Side-chain preferences of a nanobody against mitochondrial ribosomal protein S34

The surface covered by the nanobody consists of several β-strands and their adjoining loops, where aliphatic and aromatic side chains lie among charged ones. It belongs to mitochondrial ribosomal protein S34 from Chloropicon roscoffensis, whose sequence here may represent a single domain. All structures and binding effects described are computed, and none is measured.

Target sequence: MAAPLKQGVKLFEIVKKLPGLGIGRTVTRVTWPSDSYWRIVDVKPKVDGNSGKIWGYKVWKGEKQTSDHCKVFGSAKKVWTLLPKDAHPEKL

Starting nanobody: QVQLVESGGGLVQPRGSLRLSCAASGFISDIILRSWYRQAPGKEREMVSTIIMKTGKINYSDSVKGRFTISRDNAKNTVYLHMNSLKPEDTAVYYCNAMRVLRDPWGQGTQVTVSS

Backbone model:
């Protein structure tokens, strides 16, 4: 038996490849409901550029879980994926 | 219900300067991050600069570091993008954005054209 698993990566593997280190982008875990995610607010890389601290705010099933941004926990787990950019207001 | 209005775009010569403004109105107390983005024809929208409203921490994309500066005037609920040493590659529609918890408002955009 080899059940397919949803695959994700470490969070810093996503943000390090993005312009502006992914600030303003939305990430989620591969097992989460579609209306649950983190919005990235800040990223502070370590000297090697491959790890560091990430802050955001968490939304769970459409509701915010924090009043402001906080540190994203579990960033080193291979569970993260990048969600599409937010749509332009005119829904382009 | 937040409205964002950009202004200040136009045609400018290479190595020139331009200042964009983004005025916010409405219910602005829960804005976490104010940002500038740009989208050139045929390209994806990209982040240019951000400022965290609570801390004032600023971030820039690598393509504009050293040339562009974001600033704010809290009394006018306005953020600015000061663009210096402009290049033809900076030609794009520039949009401002305000990150809120659930839904981000966007401005309608202002065209910046740097002549070649």
């Amino acid at each position: 038996m080899a059940a397919p698993l949803k695959q994700g990566v470490k969070l810093f593997e996503i943000v390090k490849k993005l312009p502006g280190l992914g600030i303003g982008r939305t990430v989620t875990r591969v097992t989460w409901p579609s209306d649950s995610y983190w919005r990235i607010v800040d990223v502070k890389p370590k000297v090697d550029g491959n790890s560091g601290k990430i802050w955001g705010y968490k939304v769970w099933k459409g509701e915010k879980q924090t009043s402001d941004h906080c540190k994203v926990f579990g960033s080193a787990k291979k569970v993260w994926t990048l969600l599409p950019k937010d749509a332009h207001p005119e829904k382009l | 219900q937040v409205q964002l209005v950009e202004s200040g775009g136009g045609l400018v010569q290479p190595r020139g300067s331009l200042r964009l403004s983004c005025a916010a109105s409405g219910f602005i107390s829960d804005i976490i991050l104010r940002s500038w983005y740009r989208q050139a024809p045929g390209k994806e929208r990209e982040m240019v600069s951000t400022i965290i409203m609570k801390t004032g921490k600023i971030n820039y994309s690598d393509s504009v570091k050293g040339r562009f500066t974001i600033s704010r005037d809290n009394a006018k609920n306005t953020v600015y993008l000061h663009m210096n040493s402009l290049k033809p590659e900076d030609t794009a529609v520039y949009y401002c954005n305000a990150m809120r918890v659930l839904r981000d408002p966007w401005g309608q955009g202002t065209q910046v054209t740097v002549s070649s």

Residues are numbered sequentially along each chain, without an antibody numbering scheme. Each round makes substitutions in the baseline, the best design so far, and is compared with it.

The first round makes N59S in CDR2, where the asparagine lies against target I23 and hydrogen-bonds to target D42. Predicted binding with N59S worsens. The variant cannot be placed reliably, and serine may be too short to maintain either contact. The baseline stays.

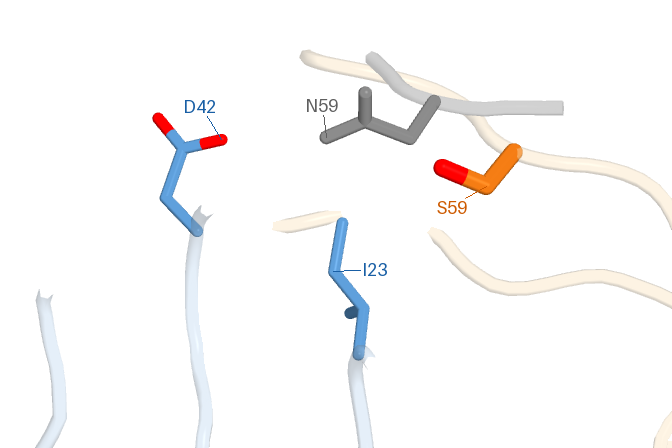
N59S near target I23 and D42, with the old side chain gray, the new one orange and target residues blue. In every panel, a dashed line is a polar contact in that particular model; some don't hold up in repeat predictions, and the text doesn't count them.

The second round makes L102M in CDR3, at a leucine that only grazes target Y57. The computed consequence is preserved binding. Methionine brushes target R39, H88 and K91, so one loosely engaged hydrophobic side chain seems to stand in for another. Leucine is kept.

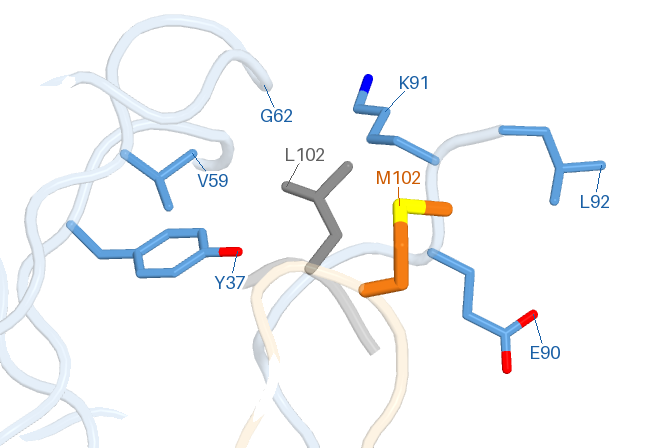
L102M with target Y37, V59, G62, E90, K91 and L92.

In the third round, L33Q replaces a CDR1 leucine in slight contact with target I23 and V41. The predicted verdict is detrimental. No dependable pose emerges, perhaps because these aliphatic neighbors offer a polar amide nothing to hydrogen-bond with. The substitution is dropped.

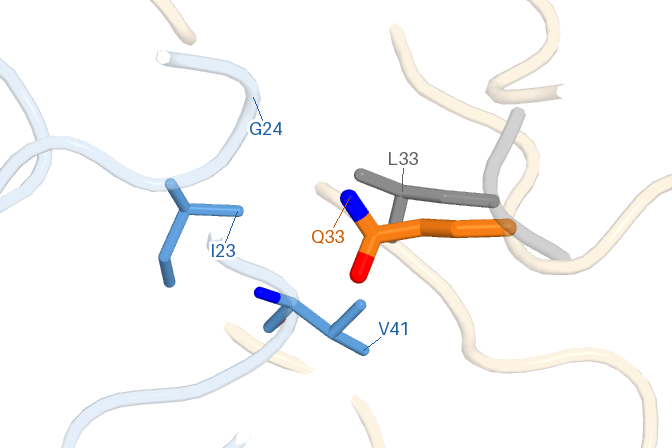
L33Q with target I23, G24 and V41.

The fourth round combines L33I and N59L, replacing the leucine near target I23 and V41 and the asparagine that meets target I23 and D42. On this prediction, the pair would make binding stronger. I33 now rests firmly against target I23 and V41, while L59 gives up the hydrogen bond and covers target G20 and I23.

The pose also shifts. Binder Y37, M47 and I52 gain contact with target K85, P19 and I23, respectively. Binder T50 leaves target I23, and target K85 loses its salt bridge to binder E44 and its hydrogen bond to the backbone of binder R45. Better nonpolar packing around I23 plausibly outweighs these losses, although neither substitution can be credited alone. Both enter the baseline.

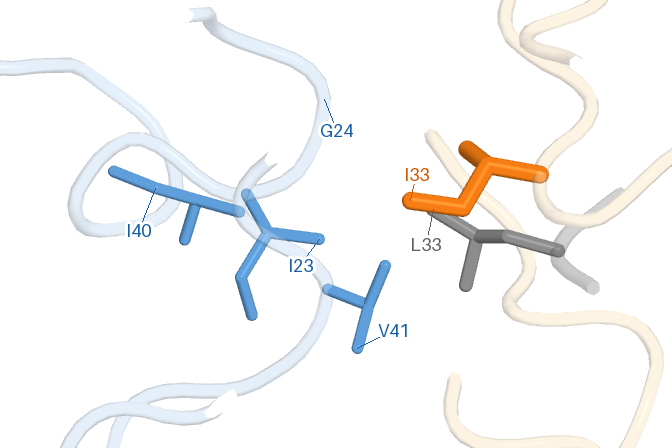
L33I with target I23, G24, I40 and V41.

The fifth round makes K57R at a CDR2 lysine that forms a salt bridge with target D42. The predicted outcome is no real change in binding. Arginine retains the bridge and hydrogen-bonds to the backbone of target V43, while binder I52 and M99 gain contact with target D42 and V41. These additions bring no clear benefit, suggesting that either cation serves. Lysine stays.

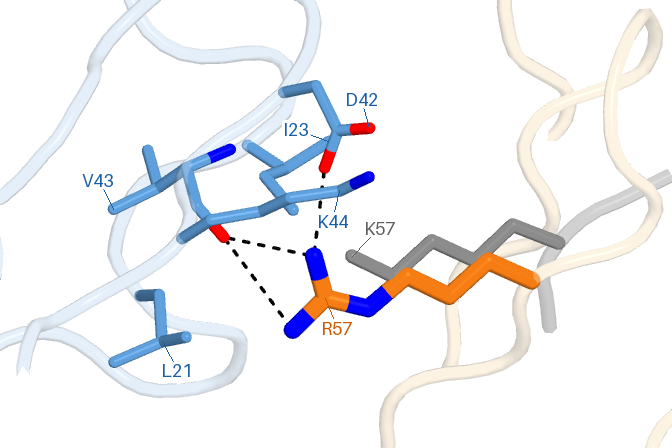
K57R with target L21, I23, D42, V43 and K44.

In the sixth round, I32N alters a CDR1 isoleucine that sits against target V41 and Y57. Modelled binding worsens sharply. The complex has no reliable arrangement, probably because an amide is a poor partner for a valine and an aromatic ring. I32 is retained.

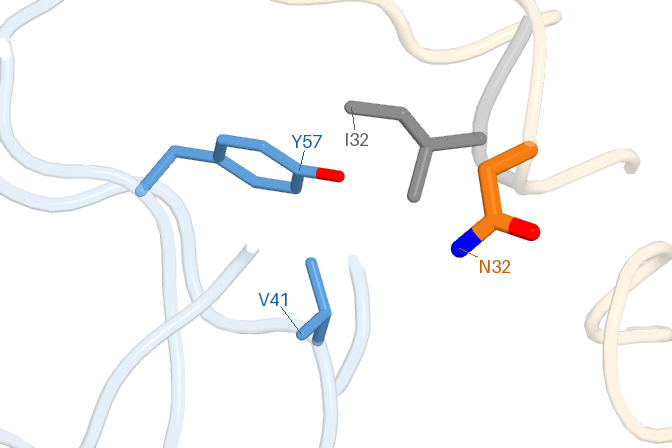
I32N laid onto the baseline pose, with target V41 and Y57.

The seventh round makes I32D at the same contact with target V41 and Y57. The expected consequence is greatly weakened binding. Again the pose is uncertain. Since the neutral amide also fares badly, the loss of hydrophobic surface is a likelier common cause than charge alone. The baseline is unchanged.

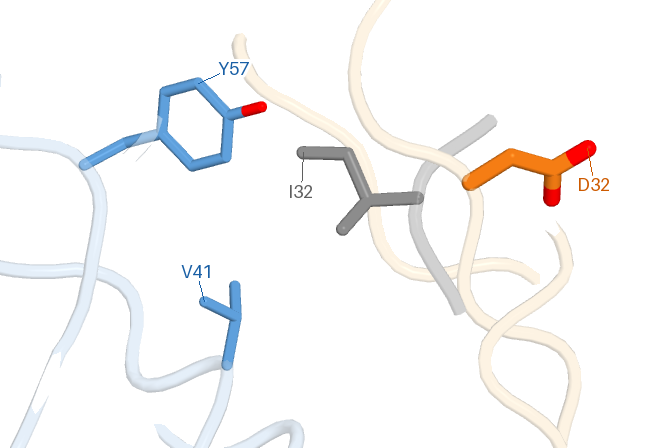
I32D laid onto the baseline pose, with target V41 and Y57.

The eighth round makes R103Y in CDR3, where arginine has only glancing contact with target R39 and K91. The variant is predicted to be inconsequential. Tyrosine is similarly peripheral, skimming target R39 and H88, which suggests that this side chain contributes little. It is not adopted.

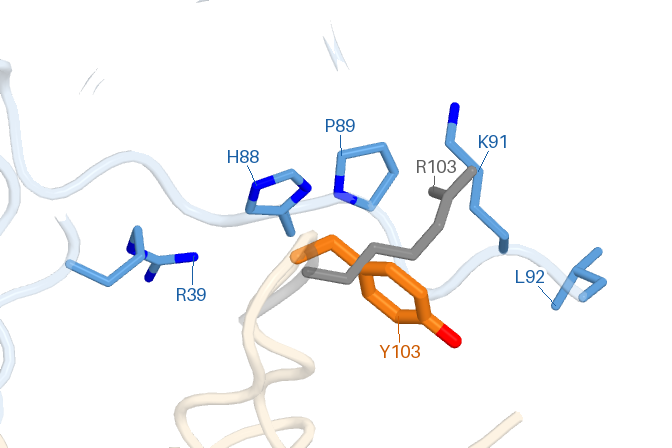
R103Y with target R39, H88, P89, K91 and L92.

In the ninth round, L102E replaces the CDR3 leucine, which in the current pose lies against target V59. On this prediction, it would make binding much weaker. No trustworthy placement is found, and pressing a carboxylate against valine would likely cost hydration without a compensating interaction. Leucine remains.

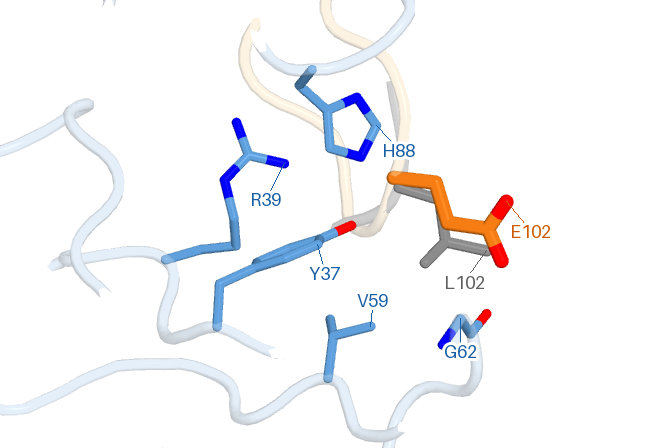
L102E laid onto the baseline pose, with target Y37, R39, V59, G62 and H88.

The tenth round makes I52V, shortening a CDR2 side chain in contact with target I23. The computed outcome is a gain in binding. Valine only brushes target I23 and V41, but binder K57 now settles against I23. The smaller residue may make room for the lysine, though the contacts do not establish this. V52 joins the baseline.

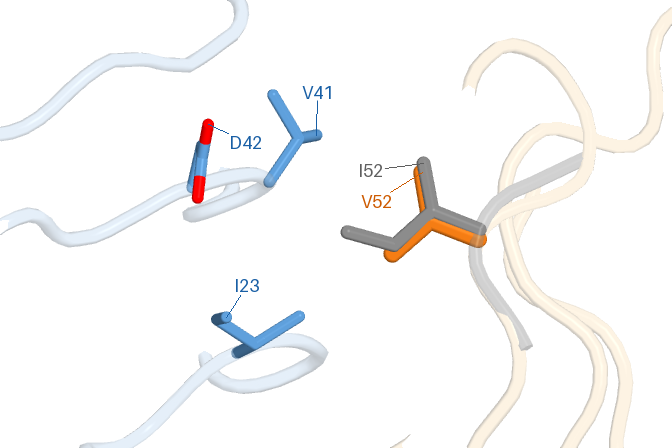
I52V with target I23, V41 and D42.

The eleventh round makes R100E in CDR3, at a residue whose backbone now hydrogen-bonds to target R39. Predicted binding with R100E improves. That bond persists, the backbone of binder V101 gains a hydrogen bond to target Y37, and binder I33 and L102 reach target G24 and K64, respectively. Binder I32 loses target V41, and binder D104 loses its salt bridge with R39. The glutamate forms no salt bridge of its own, so the benefit may be indirect, perhaps from removing a positive charge near a basic part of the target. E100 is carried forward.

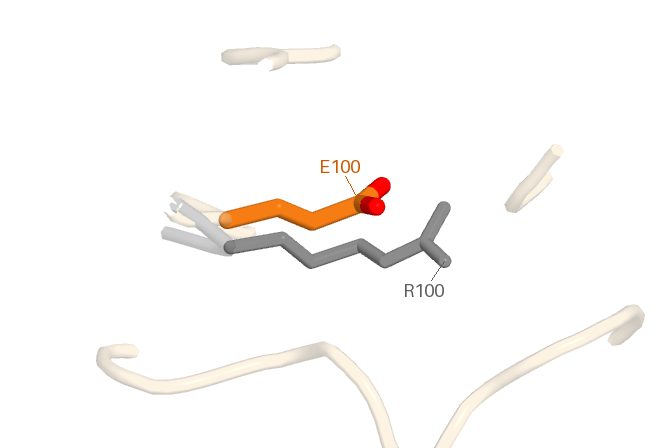
R100E, with no target residue close enough to be drawn.

In the twelfth round, K54Y replaces a CDR2 lysine that forms a salt bridge with target D68. The modelled consequence is severely weakened binding. The variant has no well-defined pose, plausibly because tyrosine cannot replace the charge pair and adds a rigid ring. K54 stays.

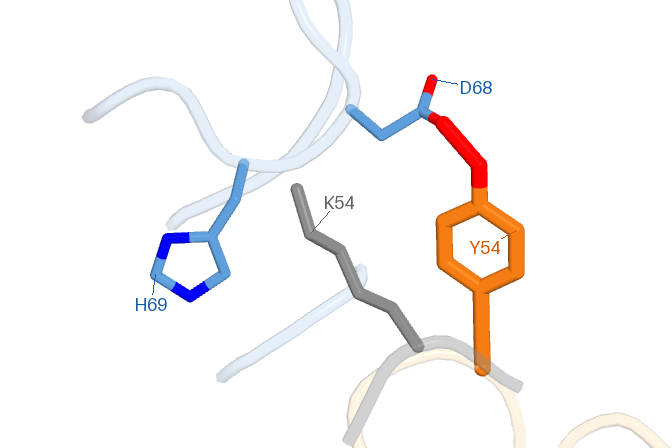
K54Y with target D68 and H69.

The thirteenth round makes E100T, again at the backbone hydrogen bond to target R39. The predicted verdict is inconsequential. Threonine keeps this bond, although the one between binder V101 and target Y37 disappears. A negative charge thus seems unnecessary, consistent with the earlier gain coming from the removal of arginine. Glutamate is kept.

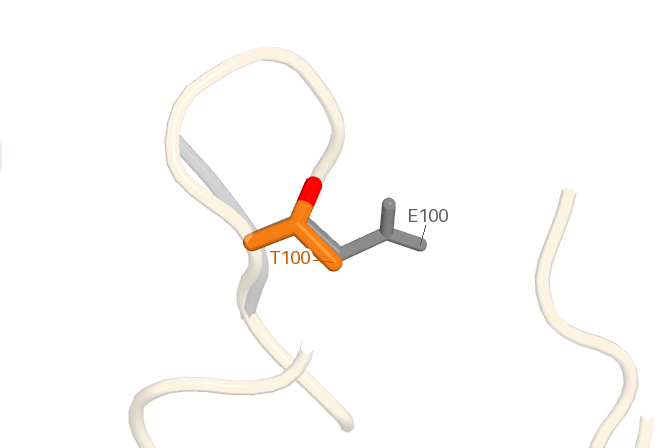
E100T, with no target residue close enough to be drawn.

The fourteenth round pairs K57I with E100L. The lysine lies against target I23 and bridges to D42, while the glutamate's backbone bonds to target R39. On this prediction, the pair would make binding far weaker. The pose shifts, I57 scarcely reaches D42, and L100 has no stable contact with the target. Losing the salt bridge and losing the backbone bond are both plausible causes and cannot be separated. Neither substitution is retained.

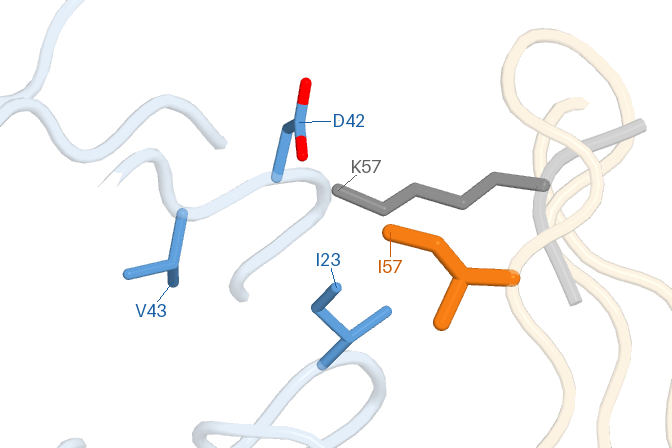
K57I with target I23, D42 and V43.

The fifteenth round combines E100W and L102S, changing the residue bonded to target R39 and the leucine that now rests against target V59, E63 and K64. The expected outcome is a large loss of binding. No credible pose results. Serine may strip away needed hydrophobic surface, or tryptophan may disturb the loop, and this round cannot distinguish the two. The baseline stands.

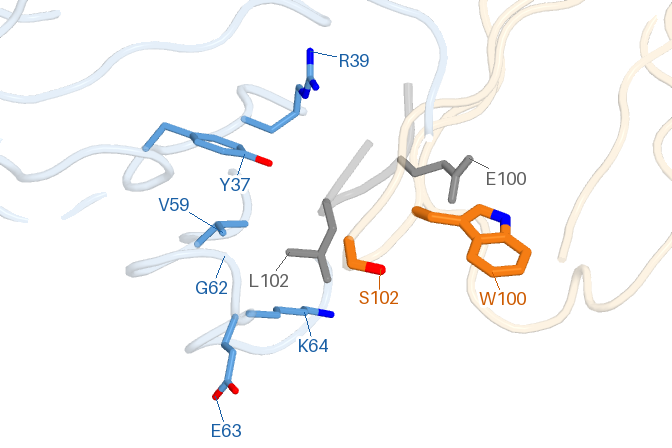
L102S and E100W with target Y37, R39, V59, G62, E63 and K64.

In the sixteenth round, L102A alone alters the leucine against target V59, E63 and K64. Computed binding worsens greatly. Alanine makes only faint contact with target Y37, R39 and G62, and binder V101 loses its backbone bond to target Y37. A methyl group appears too small to hold this part of the loop in place. Leucine is retained.

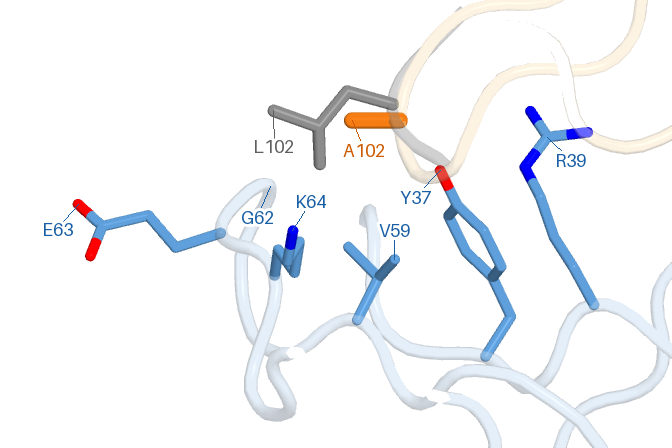
L102A with target Y37, R39, V59, G62, E63 and K64.

The seventeenth round makes L102G at the same contact with target V59, E63 and K64. The predicted consequence is much weaker binding. The pose is unresolved, consistent with a need for nonpolar bulk, and glycine may also loosen the loop. The substitution is discarded.

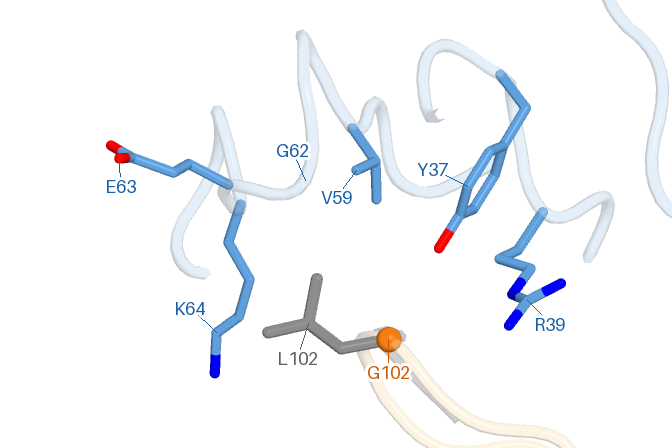
L102G laid onto the baseline pose, with target Y37, R39, V59, G62, E63 and K64.

The best design overall is the baseline from the eleventh round, carrying L33I, I52V, N59L and R100E. It is predicted to bind far better than the starting nanobody, with a confidently modelled interface.

Final nanobody: QVQLVESGGGLVQPRGSLRLSCAASGFISDIIIRSWYRQAPGKEREMVSTIVMKTGKILYSDSVKGRFTISRDNAKNTVYLHMNSLKPEDTAVYYCNAMEVLRDPWGQGTQVTVSS

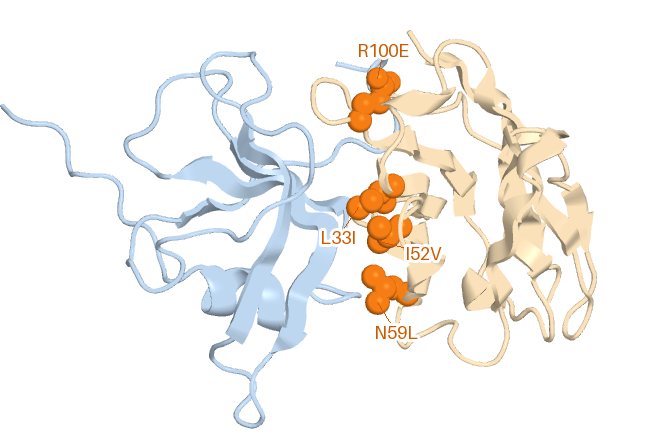
The whole final complex, with the target pale blue, the binder pale orange and side chains that differ from the start as orange spheres.

The predictions favor nonpolar side chains over the target's hydrophobic patches: isoleucine at binder position 32 against Y57, and I33 together with L59 around target I23, with the smaller valine at binder position 52. At binder position 102 they favor a sizeable hydrophobic residue against target V59, E63 and K64. Methionine matches leucine there, though it is tested only in the starting pose. Positive charges suit binder positions 54 and 57, opposite target D68 and D42, with lysine or arginine serving at 57.

CDR3 also holds target Y37 and R39 through backbone hydrogen bonds, with glutamate or threonine favored over arginine at binder position 100 and some latitude at 103. Binder Y37, R45, N97, D104 and W106 meet the target loop from K85 to A87, but their roles are untested by substitution. The predictions argue against polar residues at binder positions 32 and 33, serine at 59, tyrosine at 54, and small or acidic residues at 102.